The target was the bacterial small ribosomal subunit protein uS11.

Target sequence: MAKKPQKARRTSGSRKIKRQMSSAQVHVMASFNNTIITVTDQQGNTVCWGSAGAAGFKGSRKSTPFAARLATEQVMKTAQSFGIQEVDVIIKGPGPGREATIRAVQGMGITVRSIEDVTPVPHNGCRPPKRRRV

Starting minibinder sequence: SDNDPYIEVFAYAFEDEDDGKEYEIKIQLVALSHTSGILQFMDENGQPLYSKQLEFDADSEEEVEEKAEEFAEEQLEENEIFDEHLKLVKQ

Folding the sequences together gives this model.
């Protein structure tokens, strides 16, 4: 039996945004099973994204540094078409794609201004906080 | 120029029959040229859901946008990932 049409209704006001930007943020979600790379402007608005799964890797191959590298190269190539030449990298998660992603961004000639690791850490107070303003 | 890449953002709303609430999927066309682009689907919070590379046989930005809209509506109807996502958010 066909389901009742629960039709998507297009909301009013599509927005066409012509963007040229030289700097952006790169958010890397590096889980054990996948690596997701999201490029945003400085306000957090998504420009483009990709993942190892979307790059065609399946199963255990999605969790490799190689898959993360290829996914990153595909996403950053799209980002470069908008003029992006420098990025702040924000990394979350312990997966194997952490370093591969950073290296891939650098290898494409994109300047990495900063790298911030926001992976959750157990809150037990064993380590004094160090804050540096740059 | 005519081939400068651009982004067009759409949104579609669904009313879920079970609870009567309205949910939104954001769709972003990353138009690279008149012949290629990427259609990217995100939830209400901007989280990635699905991405599809598109190839067009188009002569104008308007034609690219029309074809992207057709693909988007087909995916929203047919792709079980969106239905499963909506059900999980409600549970």
């Amino acid at each position: 039996m066909a389901k009742k049409p629960q039709k998507a209704r297009r909301t009013s006001g599509s927005r066409k945004i012509k963007r040229q930007m030289s700097s952006a943020q790169v958010h890397v979600m590096a889980s054990f099973n996948n690596t997701i790379i999201t490029v945003t402007d400085q306000q957090g608005n998504t420009v483009c994204w990709g993942s190892a799964g979307a790059a065609g890797f399946k199963g255990s191959r999605k969790s490799t540094p190689f898959a993360a590298r290829l996914a990153t190269e595909q996403v950053m190539k799209t980002a470069q078409s908008f003029g992006i030449q420098e990025v702040d990298v924000i990394i979350k998660g312990p997966g194997p794609g952490r370093e591969a992603t950073i290296r891939a961004v650098q290898g494409m000639g994109i300047t990495v201004r900063s790298i911030e690791d926001v992976t959750p850490v157990p809150h037990n107070g064993c380590r004094p906080p160090k804050r540096r303003r740059v | 120029s005519d081939n400068d890449p651009y982004i067009e953002v759409f949104a579609y709303a669904f009313e879920d029959e079970d609870d009567g609430k309205e949910y939104e999927i954001k769709i972003q066309l990353v138009a690279l040229s008149h012949t290629s682009g990427i259609l990217q689907f995100m939830d209400e919070n901007g989280q990635p859901l699905y991405s599809k590379q598109l190839e067009f046989d188009a002569d104008s930005e308007e034609e690219v946008e029309e074809k992207a809209e057709e693909f988007a509506e087909e995916q929203l109807e047919e792709n079980e990932i969106f239905d499963e996502h909506l059900k999980l958010v409600k549970q």

All structures and binding changes described here were computed predictions, not experimental observations.

The first candidate swapped proline 48 to methionine in a binder loop and was predicted to bind less tightly than the starting design. Neither design could be placed on the target with confidence, so no contacts were available to explain the difference. The starting design remained the current lead.

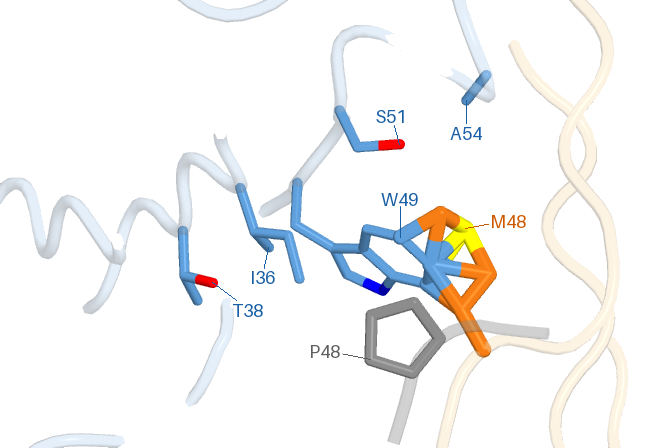
Proline 48 to methionine, with the old side chain in gray, the new one in orange and target Ile36, Thr38, Trp49, Ser51 and Ala54 in blue. Dashes in these pictures mark polar contacts in a single prediction; the text goes by what most predictions agree on, which may be fewer bonds.

Swapping valine 9 to lysine, in the binder's first strand, left it binding far more tightly in the prediction. A defined complex emerged where there had been none. Lys9 paired its backbone with that of target Arg15, lay against target Ile17 and hydrogen-bonded to the backbone of target Thr46. Lysine's long hydrocarbon stem and terminal amine probably allowed both packing and a polar contact that the short, nonpolar valine could not make. This candidate became the current lead.

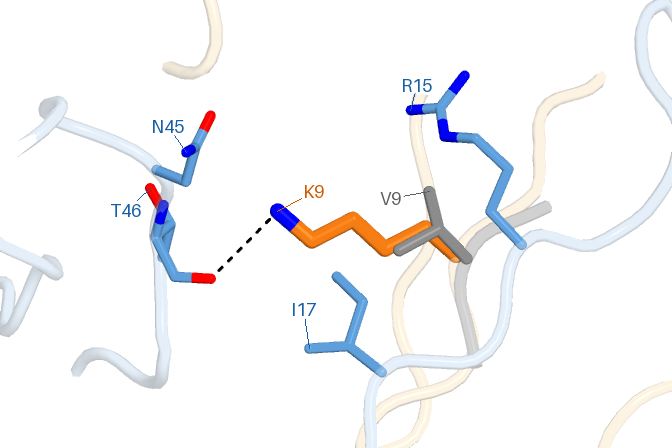
Valine 9 to lysine, with target Arg15, Ile17, Asn45 and Thr46.

According to the prediction, tyrosine 6 to isoleucine, also in the first strand, made the binder much worse at holding the target. Tyr6 had rested against target Lys16 and Lys18, whereas the variant had no reliable placement. A broad aromatic ring suits the hydrocarbon stems of lysines, and the smaller, branched isoleucine may have been unable to cover them.

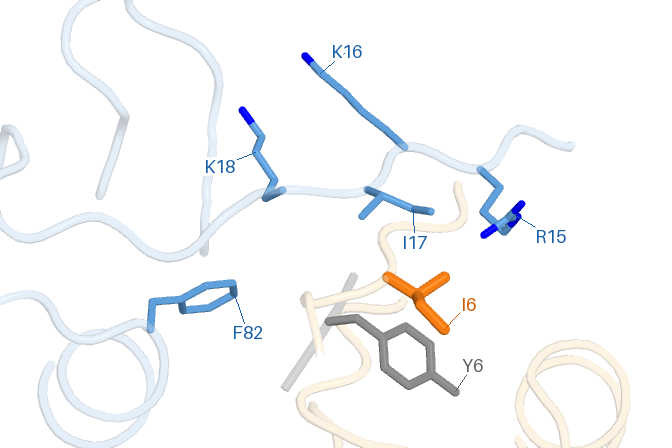
Tyrosine 6 to isoleucine, beside target Arg15, Lys16, Ile17, Lys18 and Phe82.

Phenylalanine 82 to tryptophan, in the binder's second helix, made predicted binding neither appreciably tighter nor looser than that of the current lead. Neither ring kept a consistent contact with the target, so the extra bulk apparently had little to act on. The swap was not carried forward.

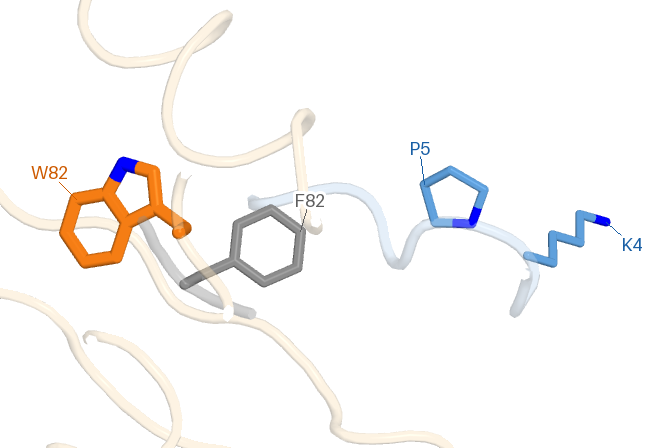
Binder phenylalanine 82 to tryptophan, with target Lys4 and Pro5.

The candidate with leucine 76 to phenylalanine, in the first helix, showed a large loss in computed affinity. Leu76 had made no sustained contact with the target, yet the variant lacked a well-defined complex. Interface contacts did not explain this result, although the larger ring may have disturbed the binder's own packing.

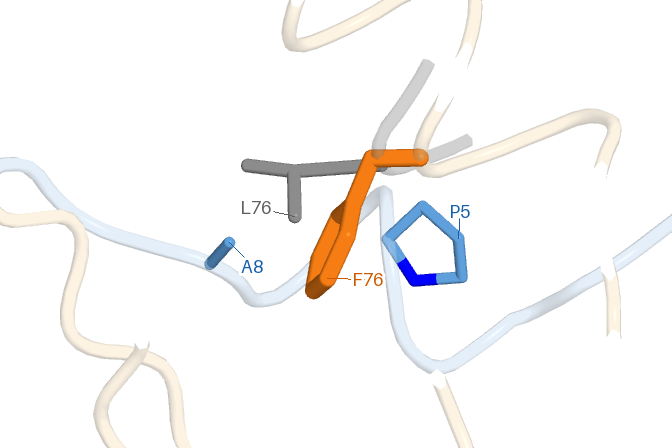
Leucine 76 to phenylalanine, overlaid on the earlier design's pose, with target Pro5 and Ala8.

In this model, lysine 9 to threonine together with alanine 13 to glycine appeared to leave the binder far worse at binding the target. Both positions lay in the first strand, where Lys9 had engaged target Arg15, Ile17 and Thr46, and Ala13 had paired backbones with target Arg9. The variant could not be reliably positioned. Threonine has less reach than lysine and glycine tends to destabilize strands, but this candidate alone could not separate their effects.

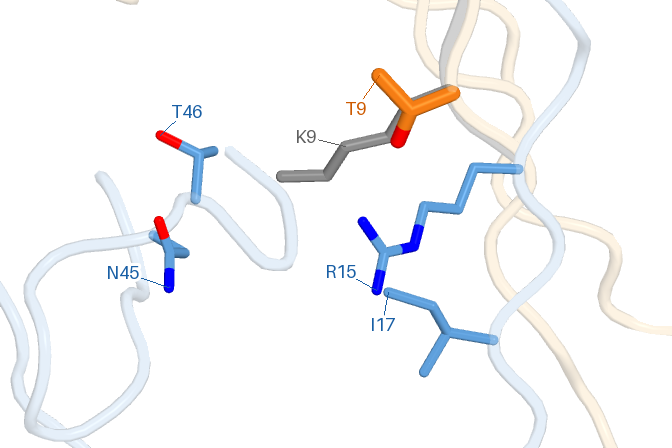
Lysine 9 to threonine, one of the paired swaps, with target Arg15, Ile17, Asn45 and Thr46.

The tyrosine 6 to glutamate variant was predicted to bind far less tightly than the current lead. A negative charge might have seemed suited to target Lys16 and Lys18, against which Tyr6 had packed, but no dependable binding arrangement emerged. Taken with the isoleucine result, this suggested that the site favored tyrosine's flat surface over either opposite charge or hydrophobicity alone.

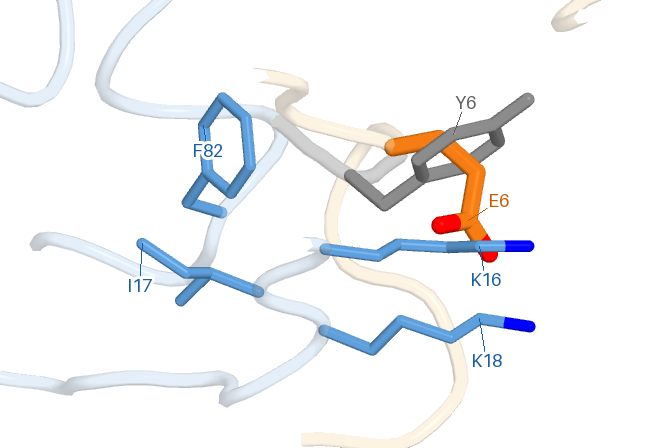
Tyrosine 6 to glutamate, overlaid on the earlier design's pose, with target Lys16, Ile17, Lys18 and Phe82.

On its own, lysine 9 to threonine left the binder with much weaker predicted binding. The complex in which Lys9 had reached target Ile17 and Thr46 was again no longer well defined, so this swap was sufficient for a large loss without glycine at position 13. Threonine is short and branched like the original valine, and probably shared its lack of reach.

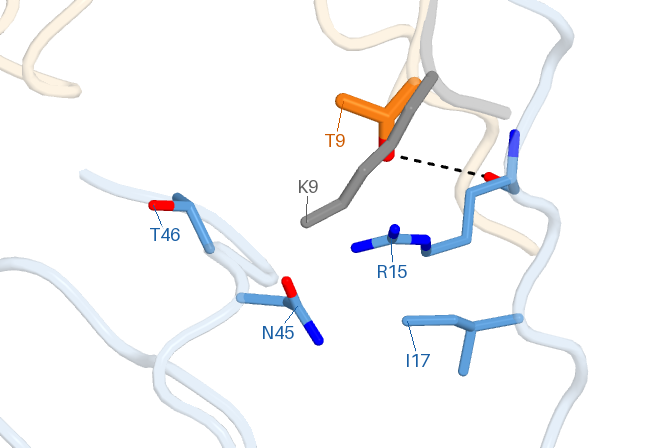
Lysine 9 to threonine alone, with target Arg15, Ile17, Asn45 and Thr46.

The prediction indicated that glutamine 40 to methionine, in the third strand, made the binder far worse at holding the target. Gln40 had lain against target Trp49 and hydrogen-bonded to its backbone, while the variant's placement was uncertain. Methionine is similar in length but has no amide, which pointed to the hydrogen bond as the likely missing feature.

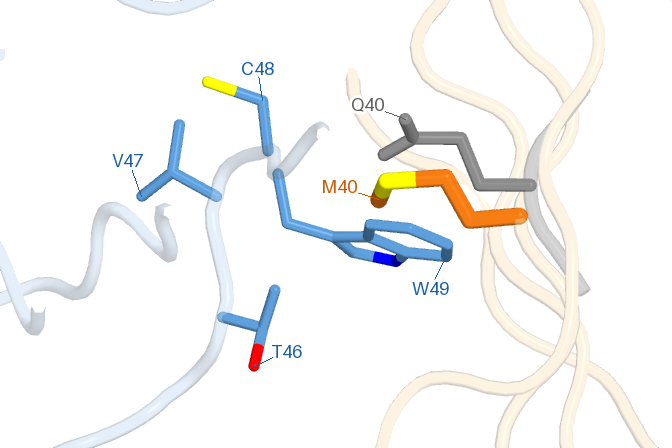
Glutamine 40 to methionine, with target Thr46, Val47, Cys48 and Trp49.

Isoleucine 7 to tyrosine, in the first strand, was expected to give a looser binder than the current lead. Like Ile7, Tyr7 paired backbones with target Ile17 and packed against target Val47 and Phe82, and it added packing against Ile17. Elsewhere, binder Glu8 gained contact with target Lys16 and binder Gln28 bonded to the backbone of target Thr46, but binder Lys9 lost its packing against Ile17. The bulky ring may have fitted this hydrophobic site less well despite the added contacts.

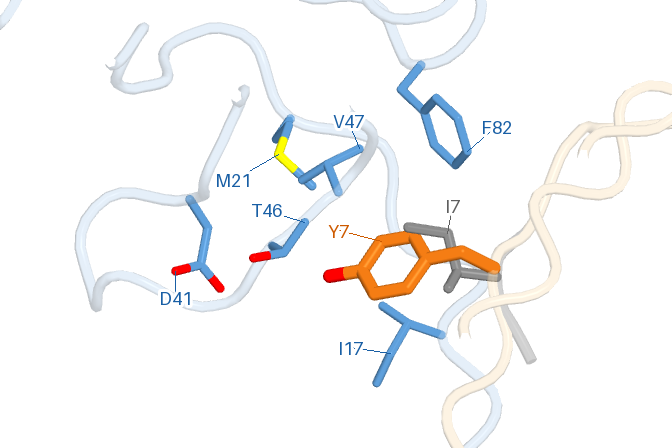
Isoleucine 7 to tyrosine, among target Ile17, Met21, Asp41, Thr46, Val47 and Phe82.

Combining glutamate 24 to arginine with isoleucine 38 to serine gave a large loss in predicted affinity. Glu24, in the second strand, had hydrogen-bonded to target Thr11, and Ile38, in the third, had rested against Thr78 in a target helix. The variant had no clear position on the target. Arginine may have been repelled by the basic stretch around Thr11, and serine offered less packing surface, but the loss could not be assigned to either swap.

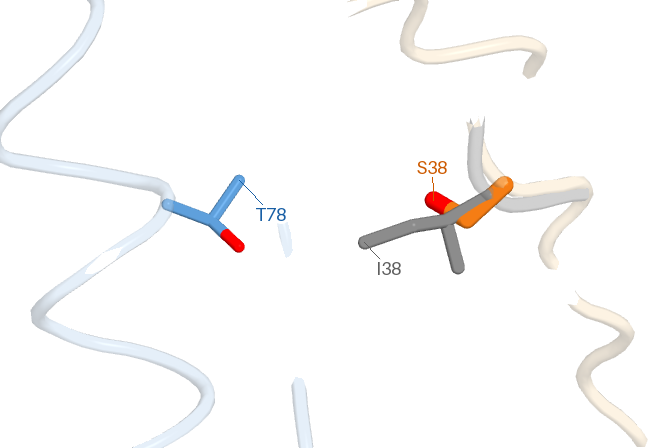
Isoleucine 38 to serine, overlaid on the earlier design's pose, with target Thr78.

As modelled, leucine 54 to isoleucine appeared to leave the binder no better or worse at binding the target. This fourth-strand position made no persistent target contact with either residue, consistent with the neutral effect of exchanging similar hydrophobic side chains. The current lead kept Leu54.

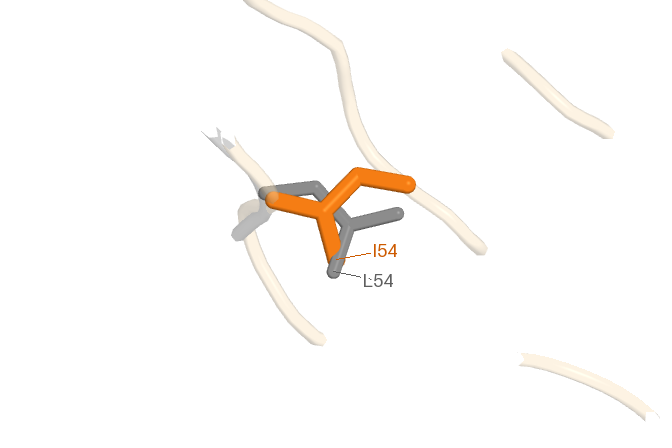
Leucine 54 to isoleucine, with no target residue near enough to be drawn.

The isoleucine 38 to histidine variant was computed to bind less tightly than the current lead. Where Ile38 had packed against target Thr78, His38 only grazed it. A branched aliphatic side chain probably matched the threonine's methyl group better than a flat, more polar ring did.

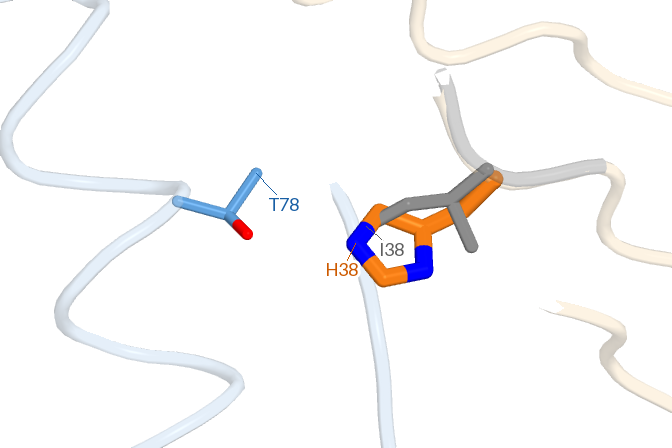
Isoleucine 38 to histidine, with target Thr78.

Swapping glutamine 40 to phenylalanine left the binder holding the target far less tightly in the model. The complex in which Gln40 met target Trp49 gave way to an uncertain arrangement. Phenylalanine could in principle stack with tryptophan, but like methionine it could not replace the hydrogen bond to the backbone, which reinforced the inference that the amide mattered.

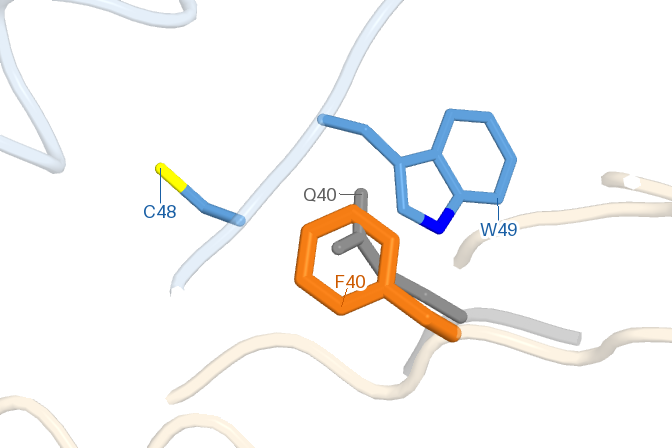
Glutamine 40 to phenylalanine, with target Cys48 and Trp49.

According to the prediction, isoleucine 7 to methionine made the binder worse at holding the target. Met7 kept the backbone pairing with target Ile17 and the packing against target Val47 and Phe82, and also leaned on Ile17, so the contacts did not account for the loss. Isoleucine's branched shape favors a strand conformation, an advantage it may have held over both methionine and tyrosine.

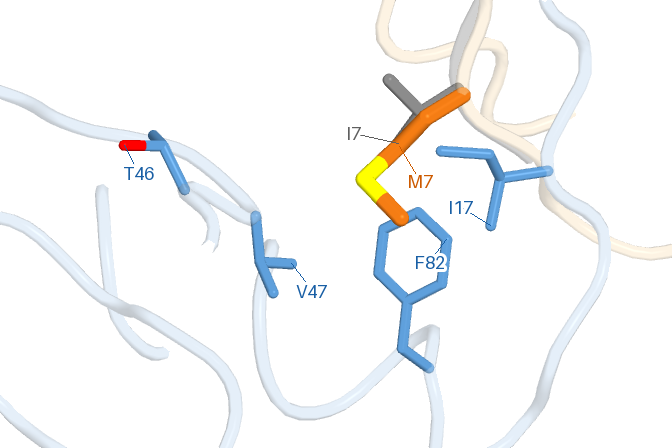
Isoleucine 7 to methionine, with target Ile17, Thr46, Val47 and Phe82.

Lysine 9 to glutamine was predicted to make a looser binder relative to the current lead. Gln9 preserved the backbone pairing with target Arg15 but lost the packing against target Ile17 and the hydrogen bond to target Thr46. Its flexible side chain seemed sufficient to maintain a defined complex, though probably too short to substitute fully for lysine.

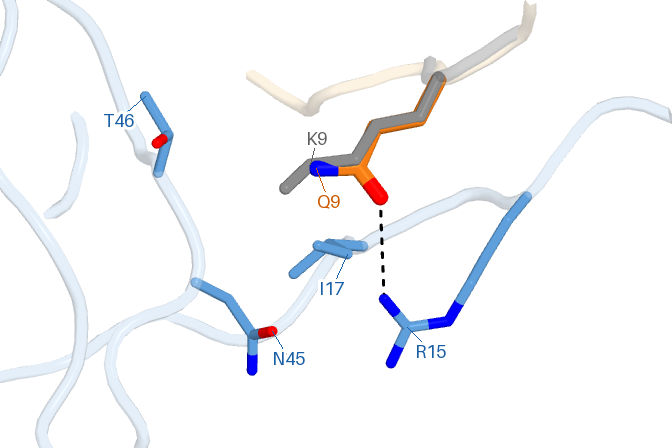
Lysine 9 to glutamine, with target Arg15, Ile17, Asn45 and Thr46.

The candidate carrying lysine 9 to tyrosine showed a large loss in modelled affinity. It yielded no trustworthy complex in which to look for the contacts Lys9 had made with target Arg15, Ile17 and Thr46. Size alone was evidently insufficient, and the position appeared to favor a slender, flexible chain ending in an amine.

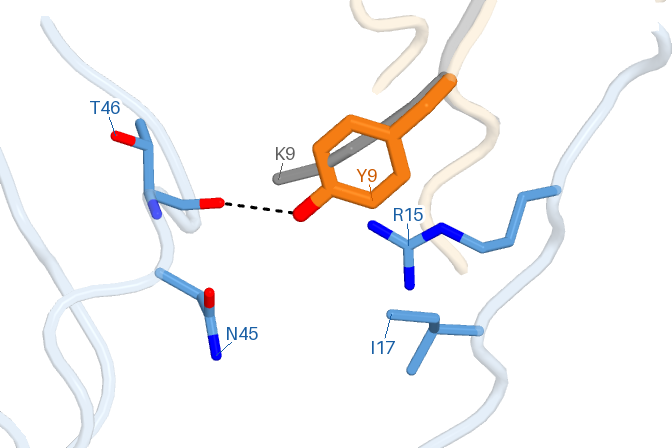
Lysine 9 to tyrosine, with target Arg15, Ile17, Asn45 and Thr46.

In this model, glutamate 8 to leucine, in the first strand, appeared to leave the binder better at binding the target. Glu8 had touched and hydrogen-bonded to target Ser14. Leu8 gave up that bond but packed against both Ser14 and target Lys16. In addition, binder Val30 gained contact with target Cys48, and binder Glu69 formed a hydrogen bond to Ser14. Nonpolar packing along the lysine stem may have helped, with Glu69 taking over the polar role. This candidate became the current lead, carrying Leu8 alongside Lys9.

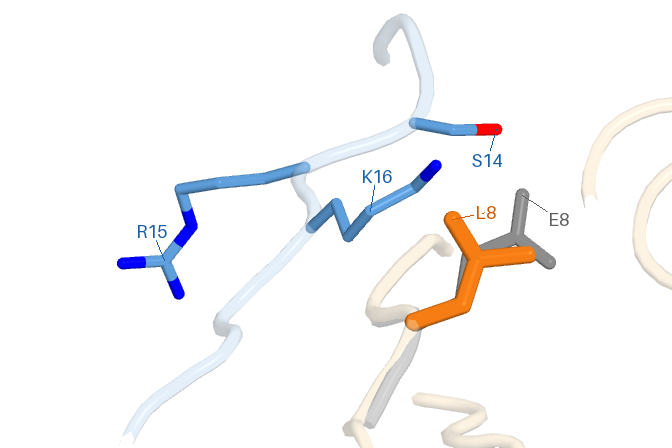
Glutamate 8 to leucine, with target Ser14, Arg15 and Lys16.

The variant combining serine 51 to methionine with phenylalanine 82 to tyrosine was predicted to bind more tightly than the current lead. In the fourth strand, Met51 kept the serine's contact with target Trp49 and extended to target Ala54. In the second helix, where binder Phe82 had made no lasting contact, Tyr82 packed against target Ala8 and hydrogen-bonded to its backbone. Binder Val30 lost its contact with target Cys48. The longer hydrophobic chain and the added hydroxyl were both plausible contributors, but neither was tested alone. Both swaps were kept.

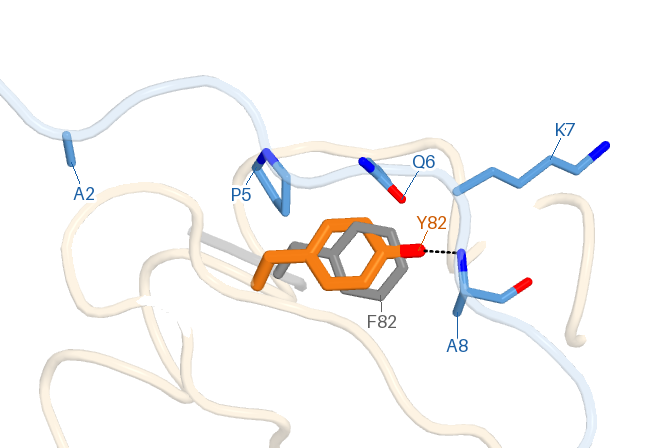
Binder phenylalanine 82 to tyrosine, with target Ala2, Pro5, Gln6, Lys7 and Ala8.

The best design overall thus carried glutamate 8 to leucine, valine 9 to lysine, serine 51 to methionine and phenylalanine 82 to tyrosine. It had a confidently modelled interface and was predicted to bind far better than the starting design.

Final sequence: SDNDPYILKFAYAFEDEDDGKEYEIKIQLVALSHTSGILQFMDENGQPLYMKQLEFDADSEEEVEEKAEEFAEEQLEENEIYDEHLKLVKQ

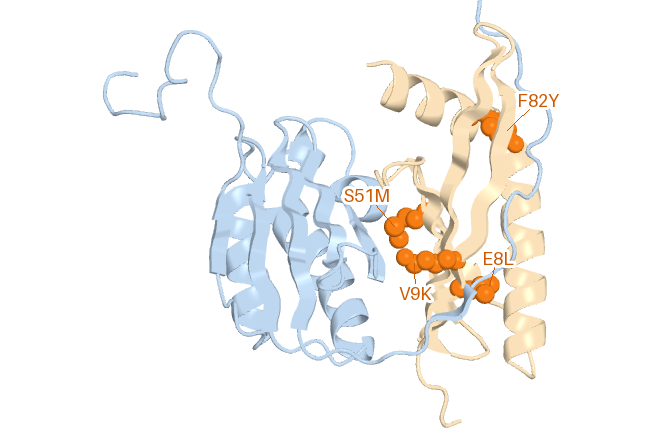
The whole final complex, with the target in pale blue, the binder in pale orange and the side chains that differ from the start as orange spheres.

Overall, the predictions favored a binder whose first strand paired with the target's basic N-terminal segment, with backbone hydrogen bonds from binder positions 7, 9, 11 and 13 to target Ile17, Arg15, Thr11 and Arg9, respectively. Along that strand they preferred an aromatic ring at position 6 against target Lys16 and Lys18, a branched hydrophobic residue at 7 against target Val47 and Phe82, and leucine over glutamate at 8. At position 9 they favored lysine, which reached the backbone of target Thr46, even though it lay near the like charge of target Arg15.

Beyond that strand, the predictions favored an amide at position 40 for the backbone of target Trp49 and an aliphatic side chain at 38 for target Thr78. Methionine at 51 and tyrosine at 82 were favored as a pair. In the final model, binder Met42 and Pro48 also packed around target Trp49, while binder Glu22, Glu61, Glu65 and Glu69 formed salt bridges with the basic segment, although these glutamates were never varied.

The swaps to avoid, by these predictions, were shorter or aromatic residues at position 9, isoleucine or glutamate at 6, tyrosine or methionine at 7, histidine at 38, nonpolar residues at 40, and phenylalanine at 76, where the original leucine had no regular contact with the target.